# Antibody Fv variants against gacHH

The target was gacHH, a Rho GTPase-activating protein from Dictyostelium discoideum; the sequence used may cover only one domain. The site was a mostly helical surface with adjoining loops.

Target sequence: SNKESLPFRRDVIEKVINHLRENSLDTEGIFRLSGNMESVRGIVKSFAHGEPNLSFEVHNISNALKHYLRSLDPPLIPYEFFLMLLDARKNEDAETIRNIFWKIPSDNRVVLTLLVDLMVKISENSNVNKMNSKNLSIVFGPTILKPRTPTLDRMALMTETQLQCGIIQTFIEDFHYIF

Starting Fv: VH: EVQLVESGGDLVQPGGSLRLSCAASGFTFSTYWMHWVRQAPGKGLEWVSFISDDSSSIYYADSVKDRFTISRDNAKKSLYLQMTSLRAEDTAVYYCAKQKWYAFDIWGQGTLVTVSS VL: EIVMTQSPATLSVSPGERATLSCRASQSVKSDLHWYQQKPGQAPRRLIYYASTRATGIPARFSGSGSGTEFTLTISSLQSEDFAIYYCQQWYDWPPTFGGGTKVEIK

Binder residues are marked HC (heavy chain) or LC (light chain) and numbered sequentially along each chain, not by an antibody scheme. All structures and outcomes were computed predictions, and none was checked by experiment.

## Round 1: HC Thr31

HC Thr31, in CDR-H1, was swapped to Val. It had made a backbone hydrogen bond to target Arg32. Against the target, the variant was predicted to perform far worse than the start, which remained the running best. No reliable pose emerged. The contacts did not explain the drop, since Val keeps the same backbone.

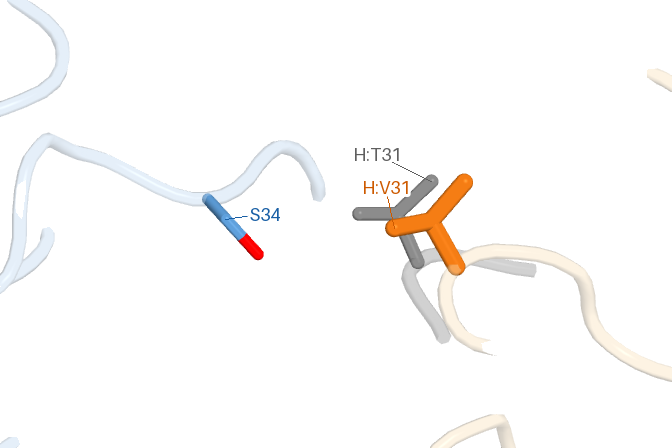
HC Thr31 to Val near target Ser34, with the old side chain gray, the new one orange and the target blue. Throughout, dashed lines are the polar contacts of just the one model drawn; some don't hold up in repeat predictions, and the text doesn't count them.

## Round 2: HC Gln99 and LC Lys30

HC Gln99 to Asp, in CDR-H3, was paired with LC Lys30 to Arg, in CDR-L1. The Gln had only grazed target Asn135, and the Lys had no lasting contact. Predicted binding increased, and both swaps entered the running best.

HC Asp99 formed a salt bridge and a backbone hydrogen bond with target Arg32, which lost its bond to HC Thr31. New hydrogen bonds joined HC Trp101 to target Glu28 and LC Trp91 to target Lys134. LC Arg30 found no steady partner. Charge pairing was a plausible cause, but neither swap was tested alone.

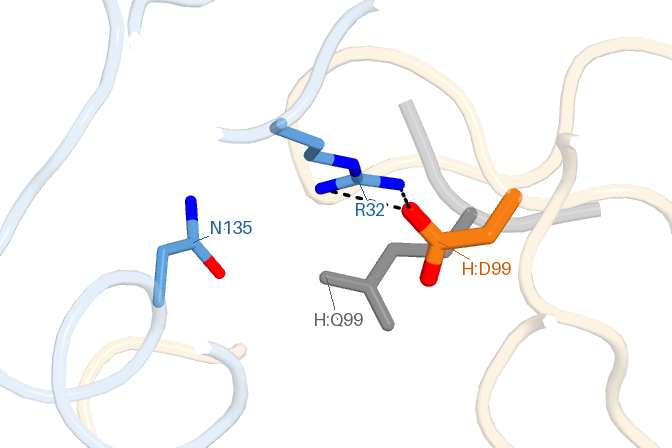
HC Gln99 to Asp with target Arg32 and Asn135.

## Round 3: HC Phe50 and LC Arg30

HC Phe50 to Trp, in CDR-H2, came with LC Arg30 to Lys. The Phe had rested against target Ile138, while the Arg had no regular contact. The result was likely a far poorer binder than the running best and could not be placed reliably. The larger ring may have crowded the interface, though the LC swap could also have contributed.

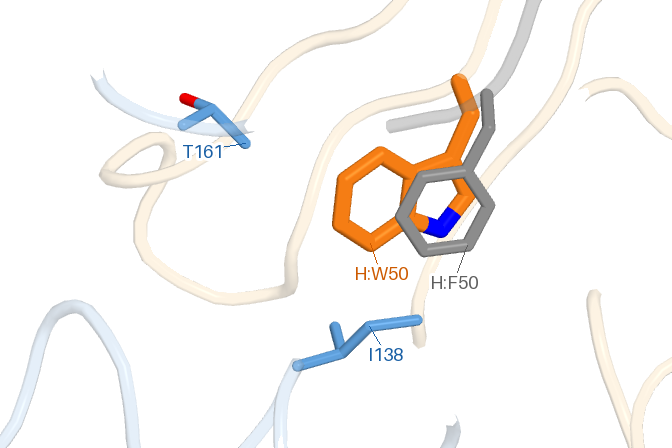
HC Phe50 to Trp with target Ile138 and Thr161.

## Round 4: LC Arg30

LC Arg30, still without a steady partner, was swapped to Thr. Modeling suggested that the binder lost much of its affinity, and its pose became uncertain. The contacts offered no explanation, although a long, positive side chain may have mattered here.

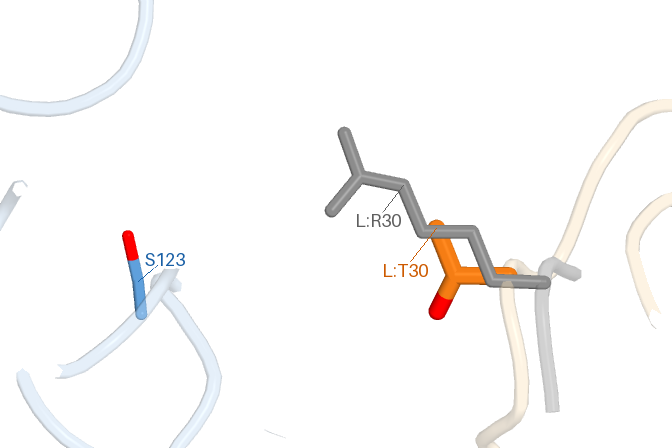
LC Arg30 to Thr near target Ser123.

## Round 5: HC Tyr59

HC Tyr59 to Thr replaced a CDR-H2 ring that had lain against target Gln162. Compared with the running best, the computed outcome was strongly negative for binding. No dependable pose was found. The short, branched Thr probably could not cover the same surface.

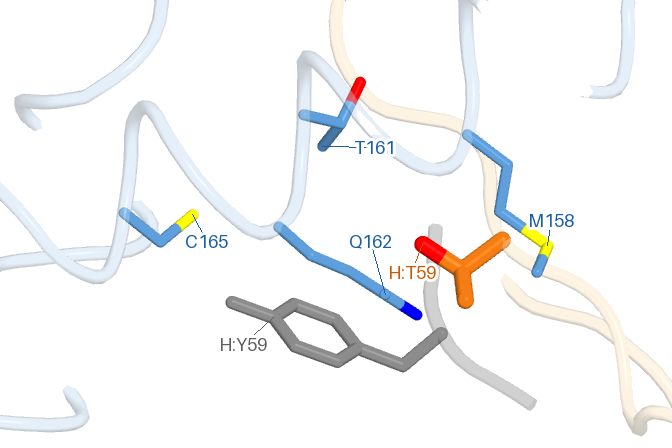
HC Tyr59 to Thr with target Met158, Thr161, Gln162 and Cys165.

## Round 6: LC Arg30 and LC Trp94

LC Arg30 to Lys was combined with LC Trp94 to Met, in CDR-L3. The Arg had no persistent contact, and the Trp had packed against target Ile138. The binder bearing both was predicted to underperform the running best by a wide margin. Its placement was unresolved. Loss of the broad ring may have hurt, but the two effects could not be separated.

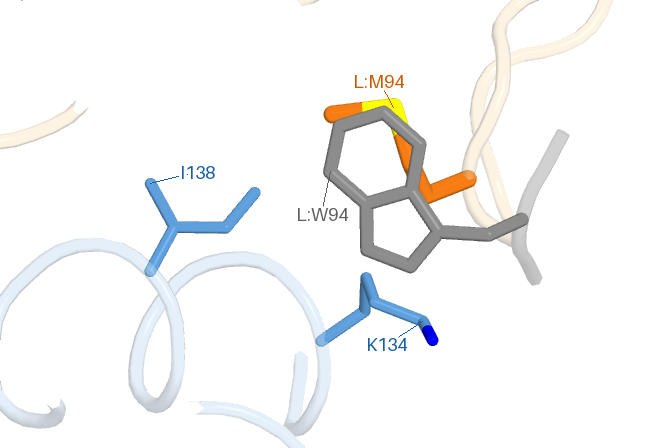
LC Trp94 to Met with target Lys134 and Ile138.

## Round 7: HC Trp33 and LC Arg30

HC Trp33 to Arg, in CDR-H1, accompanied LC Arg30 to Lys. Only the Trp had held steady contacts, with target Arg32, Asn135, Ile138 and Val139. Against the target, the modeled variant performed far worse than the running best and had no trustworthy pose. Trading a ring for a positive charge beside target Arg32 was probably unfavorable, though that swap was not isolated.

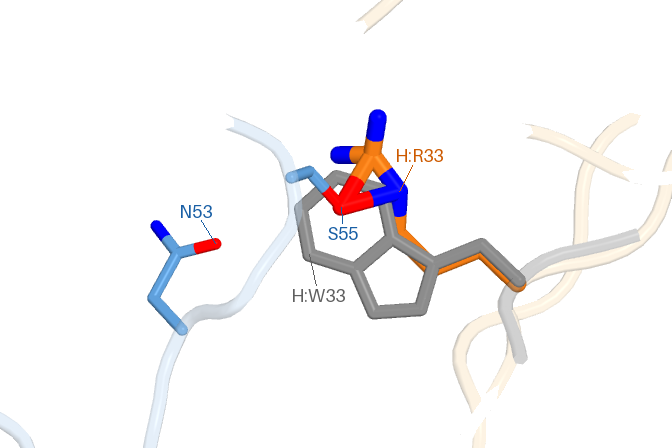
HC Trp33 to Arg, with the old binder laid onto the new pose, near target Asn53 and Ser55.

## Round 8: HC Ser57

HC Ser57, in CDR-H2, was swapped to Val. It had just brushed target Ile138, Pro142, Thr161 and Cys165. Predicted binding rose sharply, and this design became the running best. Val packed against those same residues. The patch is largely nonpolar, so two methyl groups probably filled it better than a small hydroxyl did.

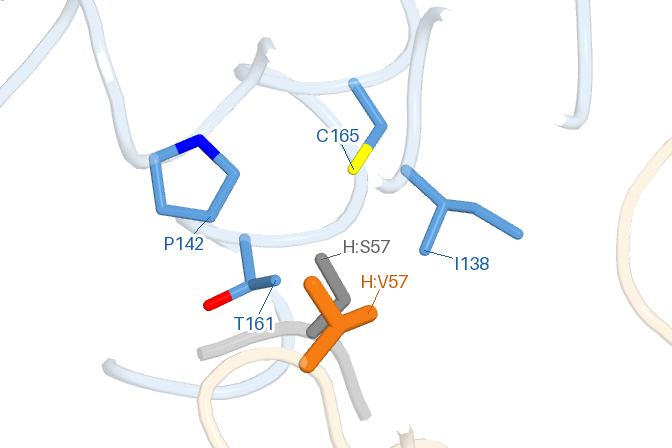
HC Ser57 to Val with target Ile138, Pro142, Thr161 and Cys165.

## Round 9: HC Trp33

HC Trp33 to Gln replaced the ring that now covered target Arg32, Asn135 and Ile138. This was likely a poorer binder than the running best.

Of those partners, Gln kept only target Arg32, adding a hydrogen bond to it. That arginine also shifted its salt bridge from HC Asp99 to HC Asp53 and regained its bond to HC Thr31. The new polar contacts apparently did not make up for the lost packing.

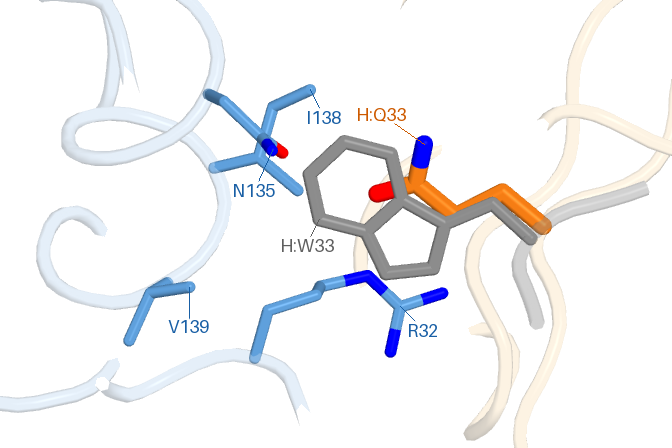
HC Trp33 to Gln with target Arg32, Asn135, Ile138 and Val139.

## Round 10: LC Trp94

LC Trp94, which had leaned on target Ile138, was swapped to Ile. Modeling suggested a large loss of affinity, with no settled pose. Ile is also hydrophobic, so the position seemed to need the size or flat shape of Trp, consistent with the Met variant in round 6.

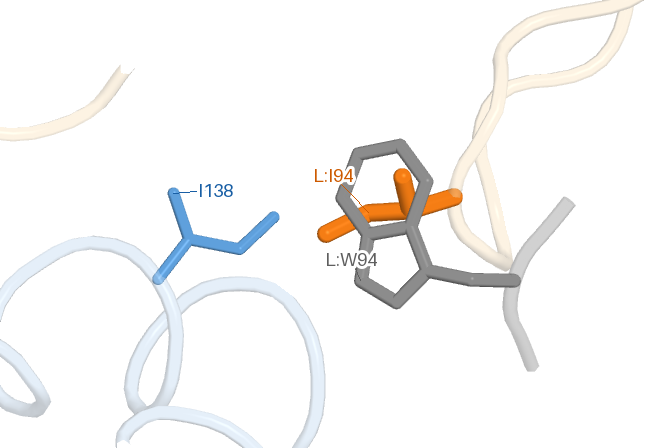
LC Trp94 to Ile beside target Ile138.

## Round 11: HC Phe50

HC Phe50 to Tyr added a hydroxyl to the ring touching target Ile138. Relative to the running best, the computed effect on binding was strongly negative, and the binder could not be positioned with confidence. The hydroxyl may have lacked room or a hydrogen-bond partner. A tight space would also fit the Trp result in round 3.

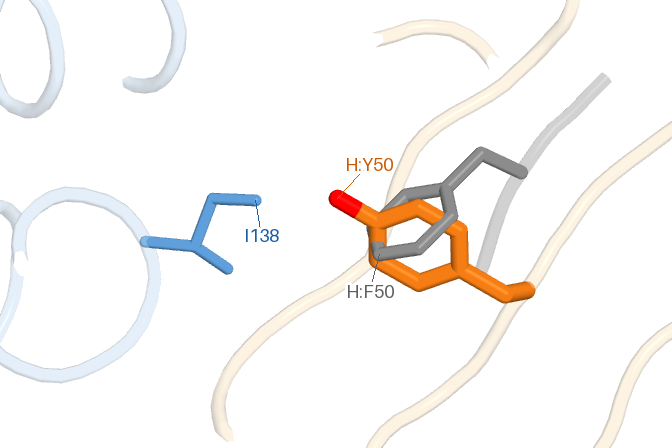
HC Phe50 to Tyr beside target Ile138.

## Round 12: HC Tyr102

HC Tyr102, in CDR-H3, was swapped to Asp. It had lain against target Lys130 and Asn132. The binder bearing this swap was predicted to outperform the running best by far, and replaced it.

Asp formed a salt bridge with target Lys134 and hydrogen bonds with target Asn132 and Asn135. LC Tyr50 picked up packing against target Lys130, as did LC Trp94 against target Lys134, and LC Asp93 bonded to target Gln169. A compact carboxylate probably suited this cluster of lysines and amides better than a bulky ring.

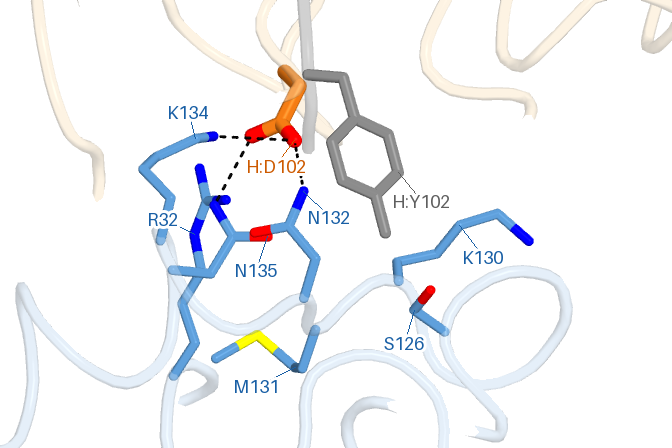
HC Tyr102 to Asp among target residues including Lys130, Asn132, Lys134 and Asn135.

## Round 13: HC Phe50

HC Phe50 to Gly removed a side chain that had met target Ile138. Predicted binding fell steeply. Gly made no lasting contact, and HC Trp33, Ser56 and Thr69 each lost an interaction, although HC Asp54 gained a salt bridge with target Arg70. Removing the ring probably left a cavity and unsettled its neighbors.

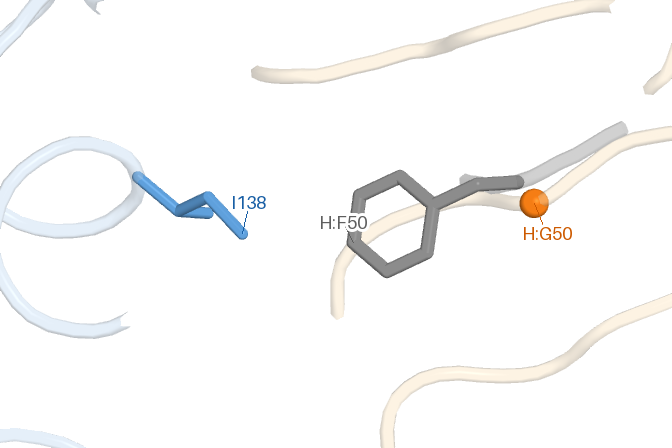
HC Phe50 to Gly beside target Ile138.

## Round 14: HC Tyr59

HC Tyr59, still resting on target Gln162, was swapped to Asn. Against the target, the variant was predicted to perform worse than the running best. Asn kept that contact and added a hydrogen bond to it. Among other shifts, HC Thr69 let go of target Arg154, which bonded to HC Lys65 instead. As with Thr, a smaller side chain seemed unable to stand in for the ring.

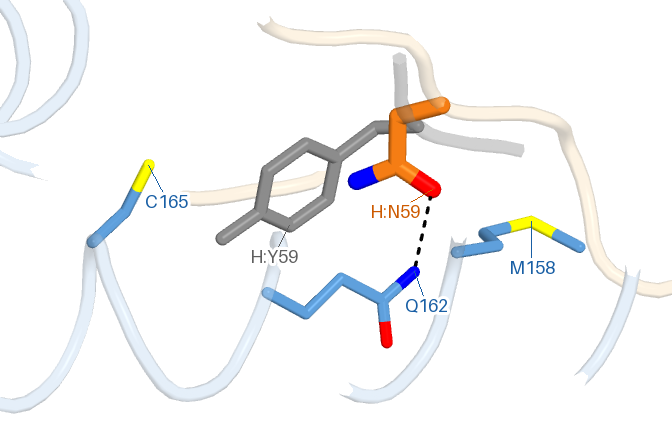
HC Tyr59 to Asn with target Met158, Gln162 and Cys165.

## The overall best

The design from round 12 was the best, with far better predicted binding than the start and a confidently modeled interface. It carried HC Ser57 to Val, HC Gln99 to Asp, HC Tyr102 to Asp and LC Lys30 to Arg.

Final Fv: VH: EVQLVESGGDLVQPGGSLRLSCAASGFTFSTYWMHWVRQAPGKGLEWVSFISDDSSVIYYADSVKDRFTISRDNAKKSLYLQMTSLRAEDTAVYYCAKDKWDAFDIWGQGTLVTVSS VL: EIVMTQSPATLSVSPGERATLSCRASQSVRSDLHWYQQKPGQAPRRLIYYASTRATGIPARFSGSGSGTEFTLTISSLQSEDFAIYYCQQWYDWPPTFGGGTKVEIK

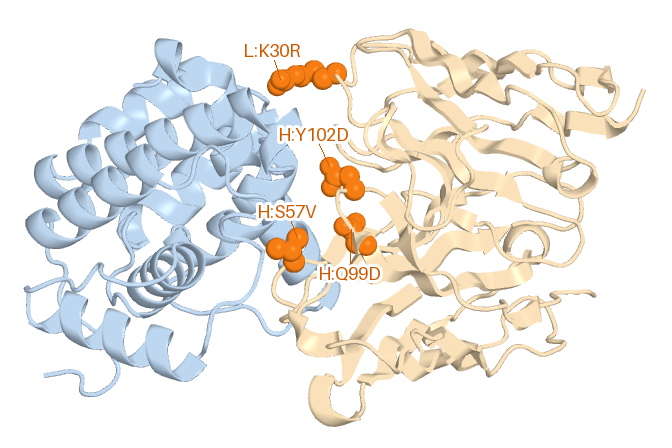
The final complex, with the target pale blue, the binder pale orange and side chains that differ from the start as orange spheres.

## What the target wanted from a binder

The predictions favored close nonpolar packing around target Ile138, supplied by the rings of HC Trp33, HC Phe50, LC Trp91 and LC Trp94 and by the smaller HC Val57. They also preferred Tyr at HC position 59, against target Gln162. HC Trp101 covered the target loops but, like LC Trp91, was never varied.

Near the target's positive charges, the predictions favored acids: HC Asp102 facing target Lys134, and HC Asp99 facing target Arg32. The case for HC Asp99 was less direct because it arrived with LC Arg30. That arginine also appeared worth keeping, and in the final model it hydrogen-bonded to the backbone of target Ser123.

The predictions argued against enlarging or removing the HC Phe50 side chain, placing Val at HC position 31 or Thr at LC position 30, and giving up the rings of HC Trp33, HC Tyr59 or LC Trp94, even where the replacement offered a new hydrogen bond.